Q: What are the two sequences?

A: The target is an AsnC/Lrp ligand binding domain protein from Candidatus Bathyarchaeota: MEQALILGKISHRVPKDIINKFRKIRGVSEANLIFGPYDFYATIQTETKERMGDIAFQIRSIEGVLDSLTCYVVSFSDIRPEATGSGIE

The starting binder is a nanobody: QVQLVESGGGSVQAGGSLRLSCAASGTLSGMSAVGWFRQAPGKEREGVAALFLSSGSTYYADSVKGRFTVSLDNAKNTVYLQMNSLKPEDTALYYCAALGKEPLFGSPYRDKFYWGQGTQVTVSA

Here is the predicted structure of the unmutated complex.
Amino acid sequence: MEQALILGKISHRVPKDIINKFRKIRGVSEANLIFGPYDFYATIQTETKERMGDIAFQIRSIEGVLDSLTCYVVSFSDIRPEATGSGIE
Amino acid sequence: QVQLVESGGGSVQAGGSLRLSCAASGTLSGMSAVGWFRQAPGKEREGVAALFLSSGSTYYADSVKGRFTVSLDNAKNTVYLQMNSLKPEDTALYYCAALGKEPLFGSPYRDKFYWGQGTQVTVSA
Repeated sequence: MEQALILGKISHRVPKDIINKFRKIRGVSEANLIFGPYDFYATIQTETKERMGDIAFQIRSIEGVLDSLTCYVVSFSDIRPEATGSGIE
Repeated sequence: QVQLVESGGGSVQAGGSLRLSCAASGTLSGMSAVGWFRQAPGKEREGVAALFLSSGSTYYADSVKGRFTVSLDNAKNTVYLQMNSLKPEDTALYYCAALGKEPLFGSPYRDKFYWGQGTQVTVSA
């Protein structure tokens, strides 16, 4: 199971219900508006990394989405050569 | 780096057809998706159709499903949009777009889109 976080900007000209459009995309597990340097987040859970690119494209395709970036979720086992027993350092 | 150049836009009566072409001057091998966006007067830009290059699957906006078809000719490095049963609501500036692959780990990666200049499609009632 592959996971990612998408952060994005939306135009002030679109309705607040744009979040419902994100939630209808298969593989989007959660989405909400936020205050900060970005206007929304969407959490992604999919079978493959290739599907994450598809979802990013679909989110960007929604009218009023101005920009996005995709942050892939990683685990410590993905970063370390060994999932356990490497605690020497 | 890729440059995208659209062609095939024009004026047509409702019910007509047009085929848009997007010639890429560079490799598409570094792209995860290619497709089409449009911007109608007074509206924000929206995605119309896309081809996802790793999976081979397609995406279509609900408003164009069954009427529009996206395709890629790898030999010509050209993306097409076949538009059938055109409606006045399809009037817009149509952009070719490609989504680049991003590096792994360590920073939020901006989803890198490459855009063409756009080609105008006008559908009269």

Numbering is sequential along each chain, not an antibody scheme. All structures and outcomes here are model predictions, plausible but untested by experiment.

Q: Where does the nanobody sit?

A: It covers the target's helix from K49 to S61, the following loop, and the strand from S68 to Y72. Binder A33, F37, A50, F52, L99 and F113 surround target F57, while CDR3 reaches the strand.

Q: What does S54F/D111Q do?

A: Predicted binding is weaker, with no reliable pose. In CDR2, S54 lies against target E50, and in CDR3, D111 hydrogen-bonds to target S68 and T70. The bulky phenylalanine or the longer glutamine could be a poor fit.

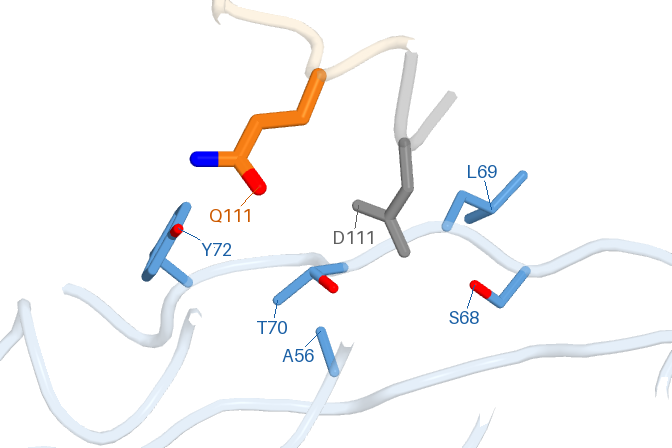
D111Q overlaid on the earlier pose near target S68 and T70, with the old side chain gray, the new one orange and the target blue. Only one of the repeated predictions is pictured each time, with dashes for its possible hydrogen bonds; the text follows the consensus of the predictions, so the two can differ.

Q: And G35D/F105P?

A: The calculation disfavors it and finds no clear placement. G35D puts a charge in CDR1 at the edge of hydrophobic target F57, while F105P removes a CDR3 ring that rests on target V74. Either could hurt.

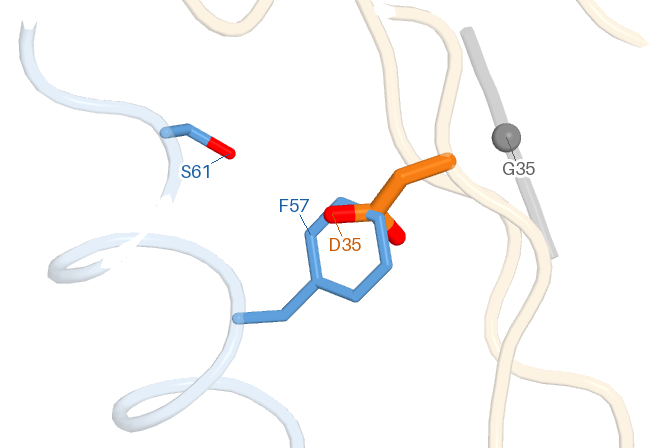
G35D overlaid on the earlier pose near target F57 and S61.

Q: What about P108V/F113Y, both in CDR3?

A: Predicted binding is stronger, and both mutations are carried forward. P108 has no lasting contact, whereas valine packs against target L69 and C71. Y113 keeps the phenylalanine's contacts with target F57 and R60. Binder S107 gains backbone pairing with target Y72, though D111 loses contact with target L69. A closer fit along the strand may explain the gain, but neither mutation is tested alone.

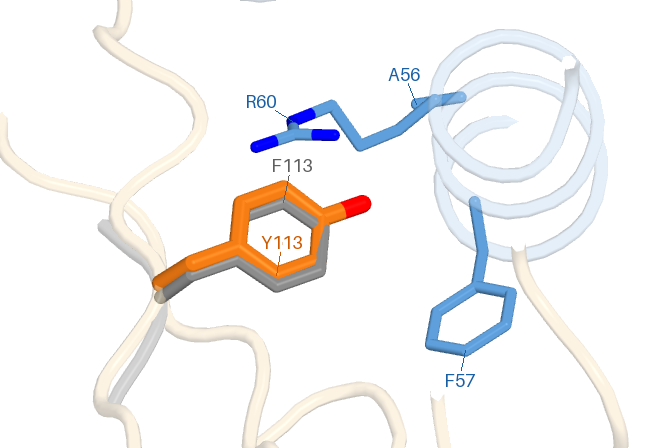
F113Y beside target F57 and R60.

Q: How does S57A/D111S fare?

A: It is computed to be very unfavorable, leaving the pose uncertain. Binder S57 in CDR2 only grazes target D54, but D111 bonds to target S68 and T70. Serine may be too short to do the same, although the alanine could contribute.

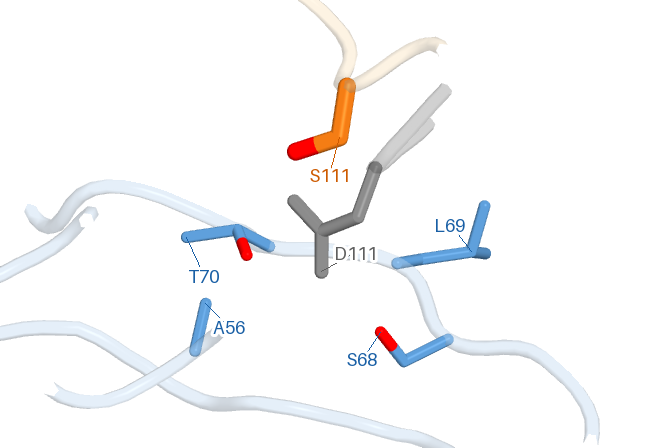
D111S overlaid on the earlier pose near target S68 and T70.

Q: What happens with R110Q?

A: Predicted binding is much weaker, and no dependable pose emerges. R110 in CDR3 lies against target L69. Glutamine is shorter and uncharged, so the arginine's reach or charge seems to matter, though that contact cannot say which.

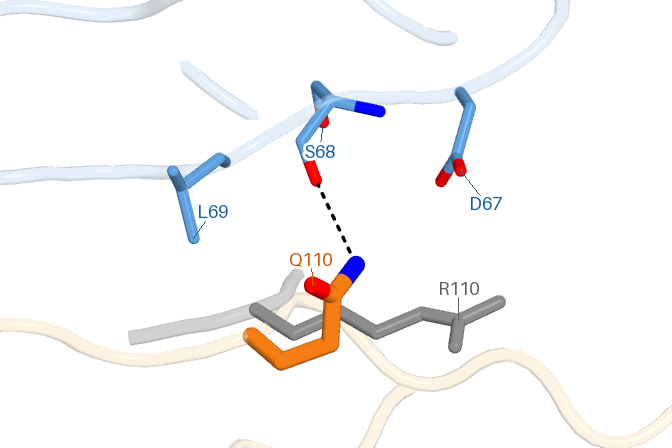
R110Q near target D67, S68 and L69.

Q: And A50G/Y59Q in CDR2?

A: The calculation strongly disfavors the pair and cannot place it reliably. Binder A50 touches target F57, and Y59 covers target F57, Q58 and S61. Losing a methyl group and an aromatic ring probably strips packing from the helix.

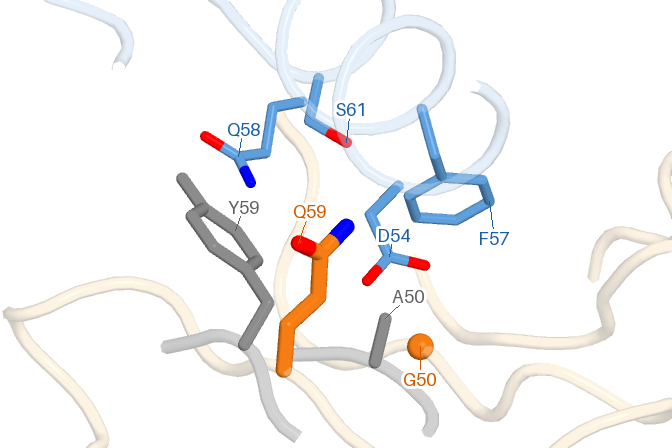
A50G/Y59Q near target F57, Q58 and S61.

Q: What does M31F do in CDR1?

A: It is favored by the calculation and joins the best design so far. Neither side chain holds a steady contact with the target, though binder L99 now touches target G53. The effect may be indirect, through loop shape; the contacts do not settle it.

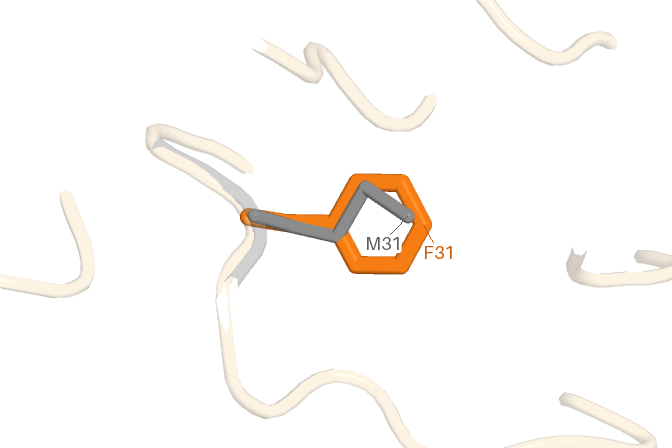
M31F, with no target residue near enough to draw.

Q: What about F52D/L99I?

A: Predicted binding is far weaker, with no trustworthy pose. F52 in CDR2 packs against target D54 and F57, and L99 in CDR3 against target G53 and F57. Aspartate swaps a ring for a negative charge beside target D54, and isoleucine branches closer to the backbone. Both could disturb the packing.

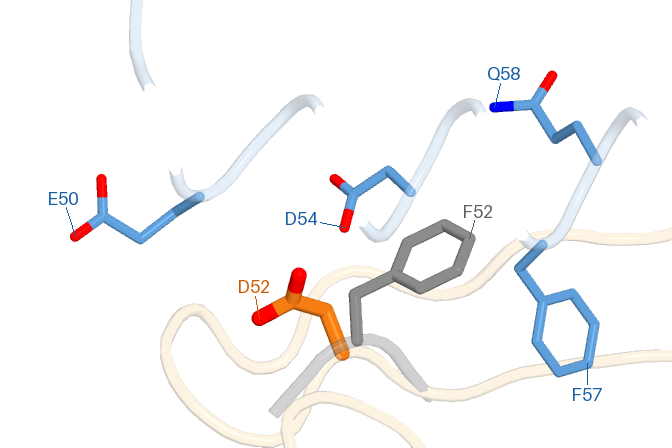
F52D overlaid on the earlier pose near target D54 and F57.

Q: And L99A/D111R?

A: This is computed to be highly unfavorable. A99 still touches target F57 but no longer G53. R111 gives up the bonds to target S68 and T70 and bonds to the backbone of G53 instead. Binder S107 also loses a hydrogen bond to target Y72. The new contacts apparently do not make up for the loosened strand.

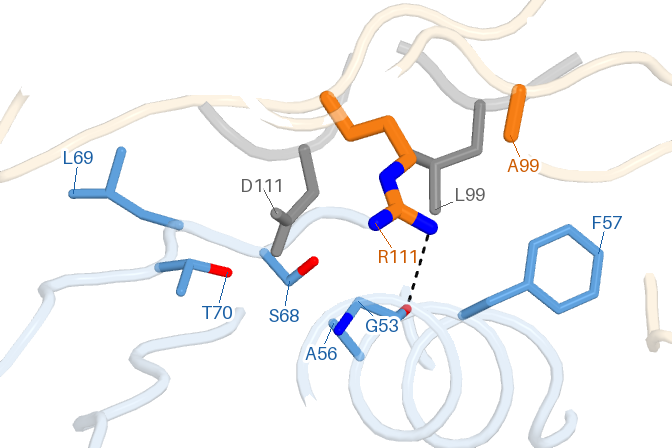
L99A/D111R among target G53, F57, S68 and T70.

Q: How does Y59W/Y113P compare?

A: Predicted binding is weaker. W59 keeps the tyrosine's contacts with target F57, Q58 and S61, but P113 loses F57 and holds only R60. Binder F37 also slips off target R60, and L99 off target G53. The missing ring at 113 is a plausible cause, though not an isolated one.

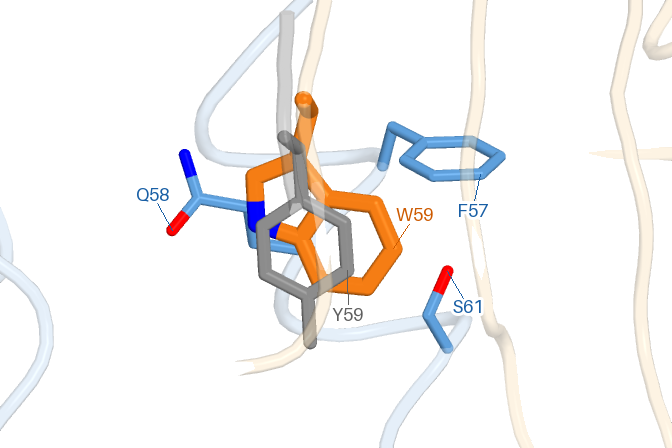
Y59W against target F57, Q58 and S61.

Q: What does S55D do in CDR2?

A: The calculation strongly favors it, and it is carried forward. The serine only brushes target D54, whereas aspartate forms a salt bridge with target R51. That attraction seems to outweigh the nearby negative charge of target D54. Binder F52 also gains contact with target Q58, and binder R45 is no longer close to the like-charged target R60.

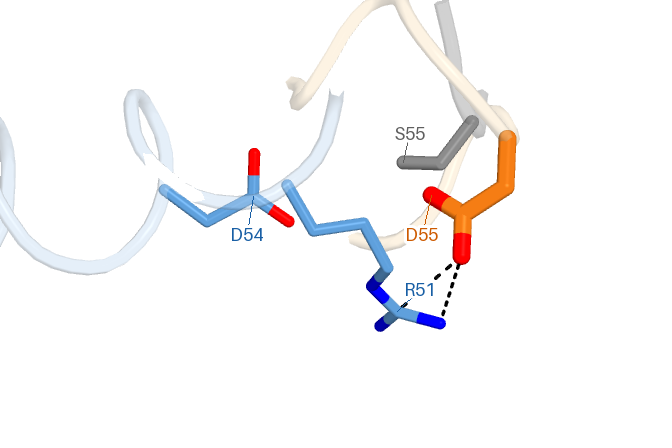
S55D beside target R51 and D54.

Q: And S54T/D111N?

A: Predicted binding is about the same, so neither is kept. T54 packs against target E50, which the serine now only skims. N111, similar in size to aspartate, preserves the bonds to target S68 and T70 but loses L69. Binder Y109 gains contact with target T70, while S107 loses a hydrogen bond to target Y72.

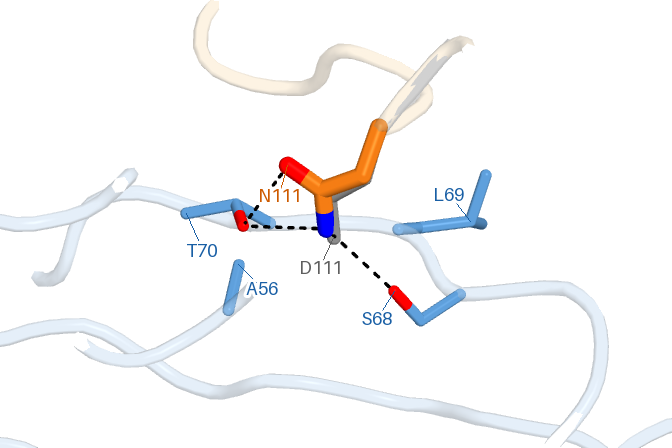
D111N beside target S68, L69 and T70.

Q: What about L99Q/D111V?

A: It is strongly disfavored by the calculation, with no settled pose. Glutamine brings a polar group to where L99 meets target G53 and F57. Valine's side chain cannot hydrogen-bond to target S68 or T70. Each appears mismatched to its surroundings.

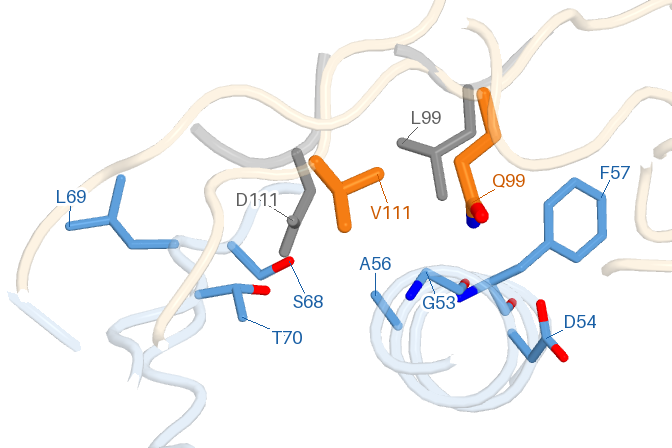
L99Q/D111V overlaid on the earlier pose near target F57, S68 and T70.

Q: How does S107Y fare?

A: The calculation sees essentially no change, and serine stays. Tyrosine keeps the backbone pairing with target Y72, trading the serine's other contacts there for packing on target V74 and a hydrogen bond to the backbone of target D78. The exchange seems even.

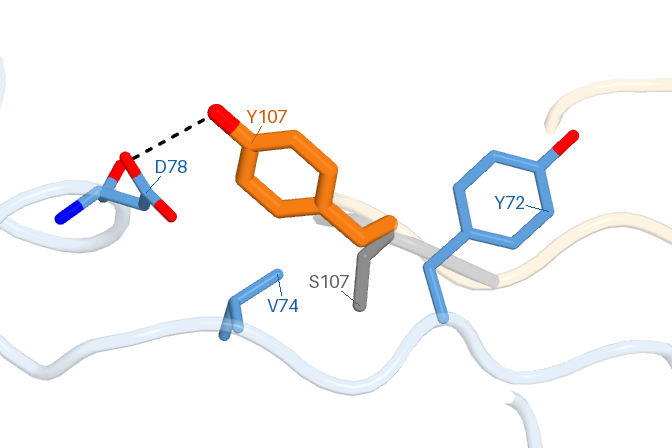
S107Y near target Y72, V74 and D78.

Q: And A33Y in CDR1?

A: Predicted binding is much weaker, and the nanobody has no clear position. A33 sits directly against target F57, probably leaving too little room for a tyrosine ring.

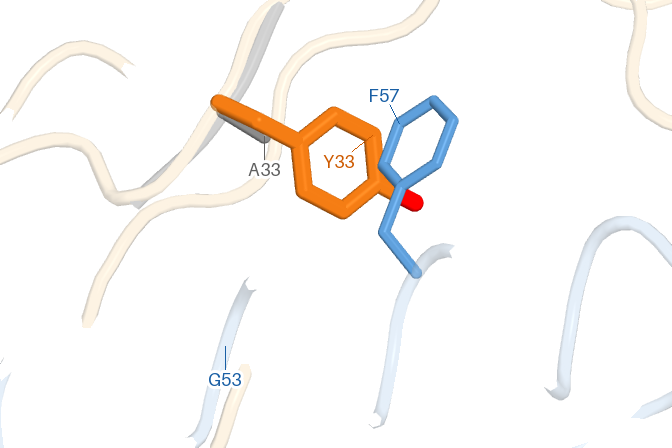
A33Y overlaid on the earlier pose near target G53 and F57.

Q: What does S107G/D111N do?

A: The pair is computed to be favorable and becomes the best design so far. G107 keeps only the backbone pairing with target Y72. N111 keeps the bonds to target S68 and T70 while losing L69, and binder Y109 gains contact with T70. D111N brings no gain alongside S54T, so glycine's flexibility may help here, but neither mutation is tested alone.

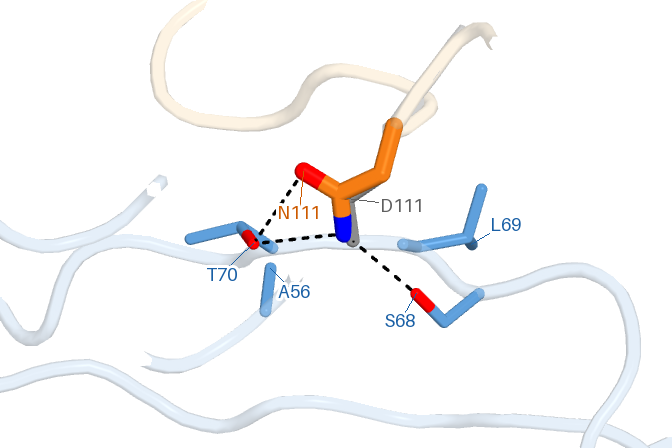
D111N beside target S68 and T70.

Q: What about F52H?

A: The calculation heavily disfavors it and yields no reliable pose. F52 spans target D54, F57 and Q58. Histidine is aromatic but smaller and more polar, which suggests that this spot needs a full hydrophobic ring.

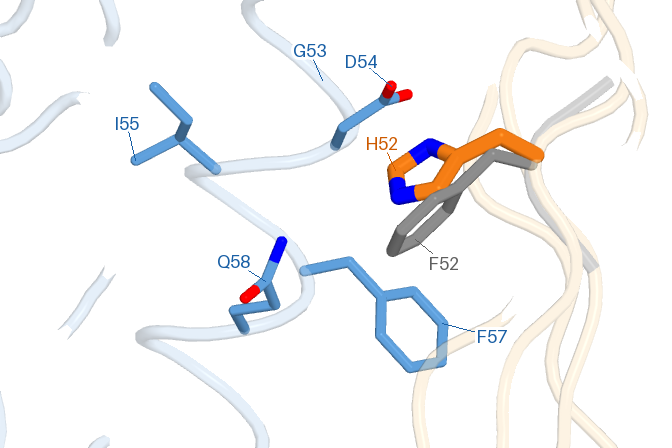
F52H overlaid on the earlier pose near target D54, F57 and Q58.

Q: And L104I/Y113W in CDR3?

A: Predicted binding is far weaker, with the pose unresolved. L104 rests on target L69, and Y113 on target F57 and R60. Isoleucine's different branching or tryptophan's bulk may spoil the fit.

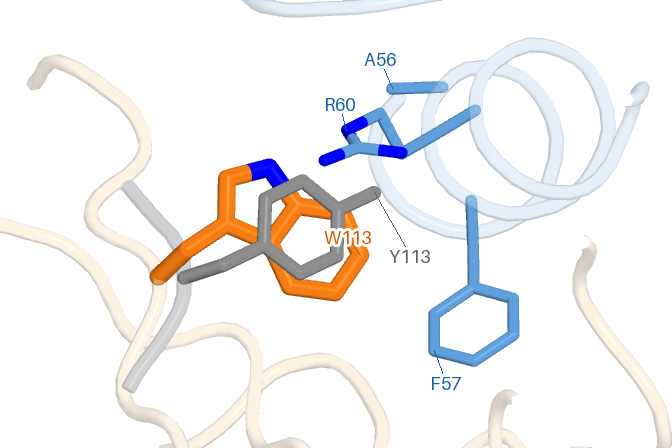
Y113W overlaid on the earlier pose near target F57 and R60.

Q: What happens with K101I?

A: It is computed to be very unfavorable, with no convincing placement. K101 in CDR3 only just reaches target K49 and Y72, so its contacts do not explain the loss. Isoleucine might alter the loop's shape.

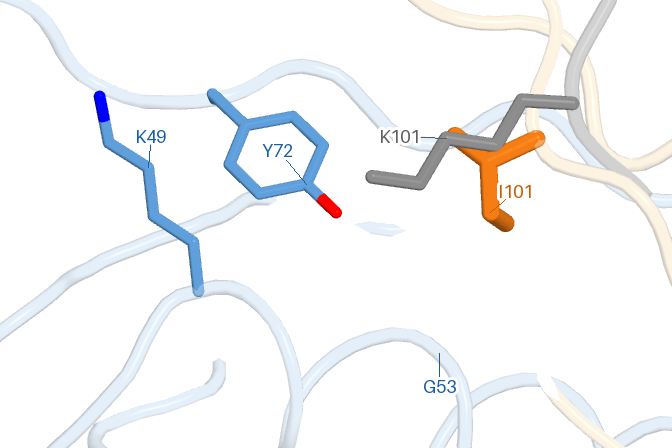
K101I near target K49, G53 and Y72.

Q: Which design is best overall?

A: The one carrying M31F/S55D/S107G/P108V/D111N/F113Y, with a confidently modelled interface and much stronger predicted binding than the start: QVQLVESGGGSVQAGGSLRLSCAASGTLSGFSAVGWFRQAPGKEREGVAALFLSDGSTYYADSVKGRFTVSLDNAKNTVYLQMNSLKPEDTALYYCAALGKEPLFGGVYRNKYYWGQGTQVTVSA

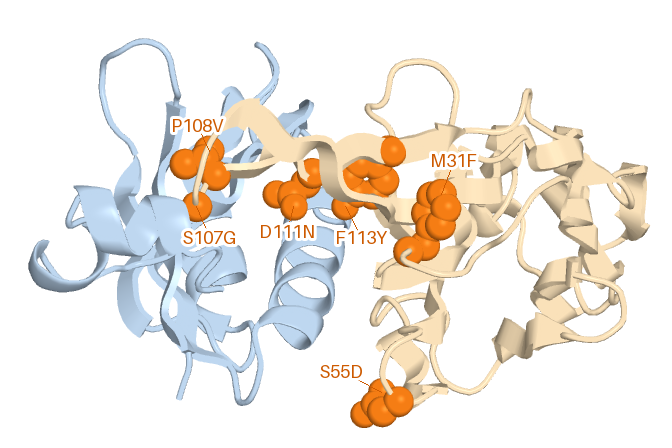
The final complex, with the target pale blue, the binder pale orange and the mutated side chains as orange spheres.

Q: What does this target want from a binder?

A: The predictions favor close hydrophobic packing around target F57: small side chains at binder 33 and 50, leucine at 99, and aromatic rings at 37, 52, 59 and 113. They also favor aspartate at binder 55, facing target R51.

Along the target strand from S68 to Y72, they favor backbone pairing with CDR3, valine at 108, arginine at 110, and aspartate or asparagine at 111 to bond with S68 and T70. Position 107 accepts varied side chains while its backbone stays paired. Phenylalanine at 31 and lysine at 101 are preferred despite little direct contact.

They disfavor bulk at 33, polar replacements at 52, glutamine at 110 and isoleucine at 101. Variants that replace L99, put proline or tryptophan at 113, or put glutamine, serine, arginine or valine at 111 are also disfavored, though each of those results comes from paired mutations.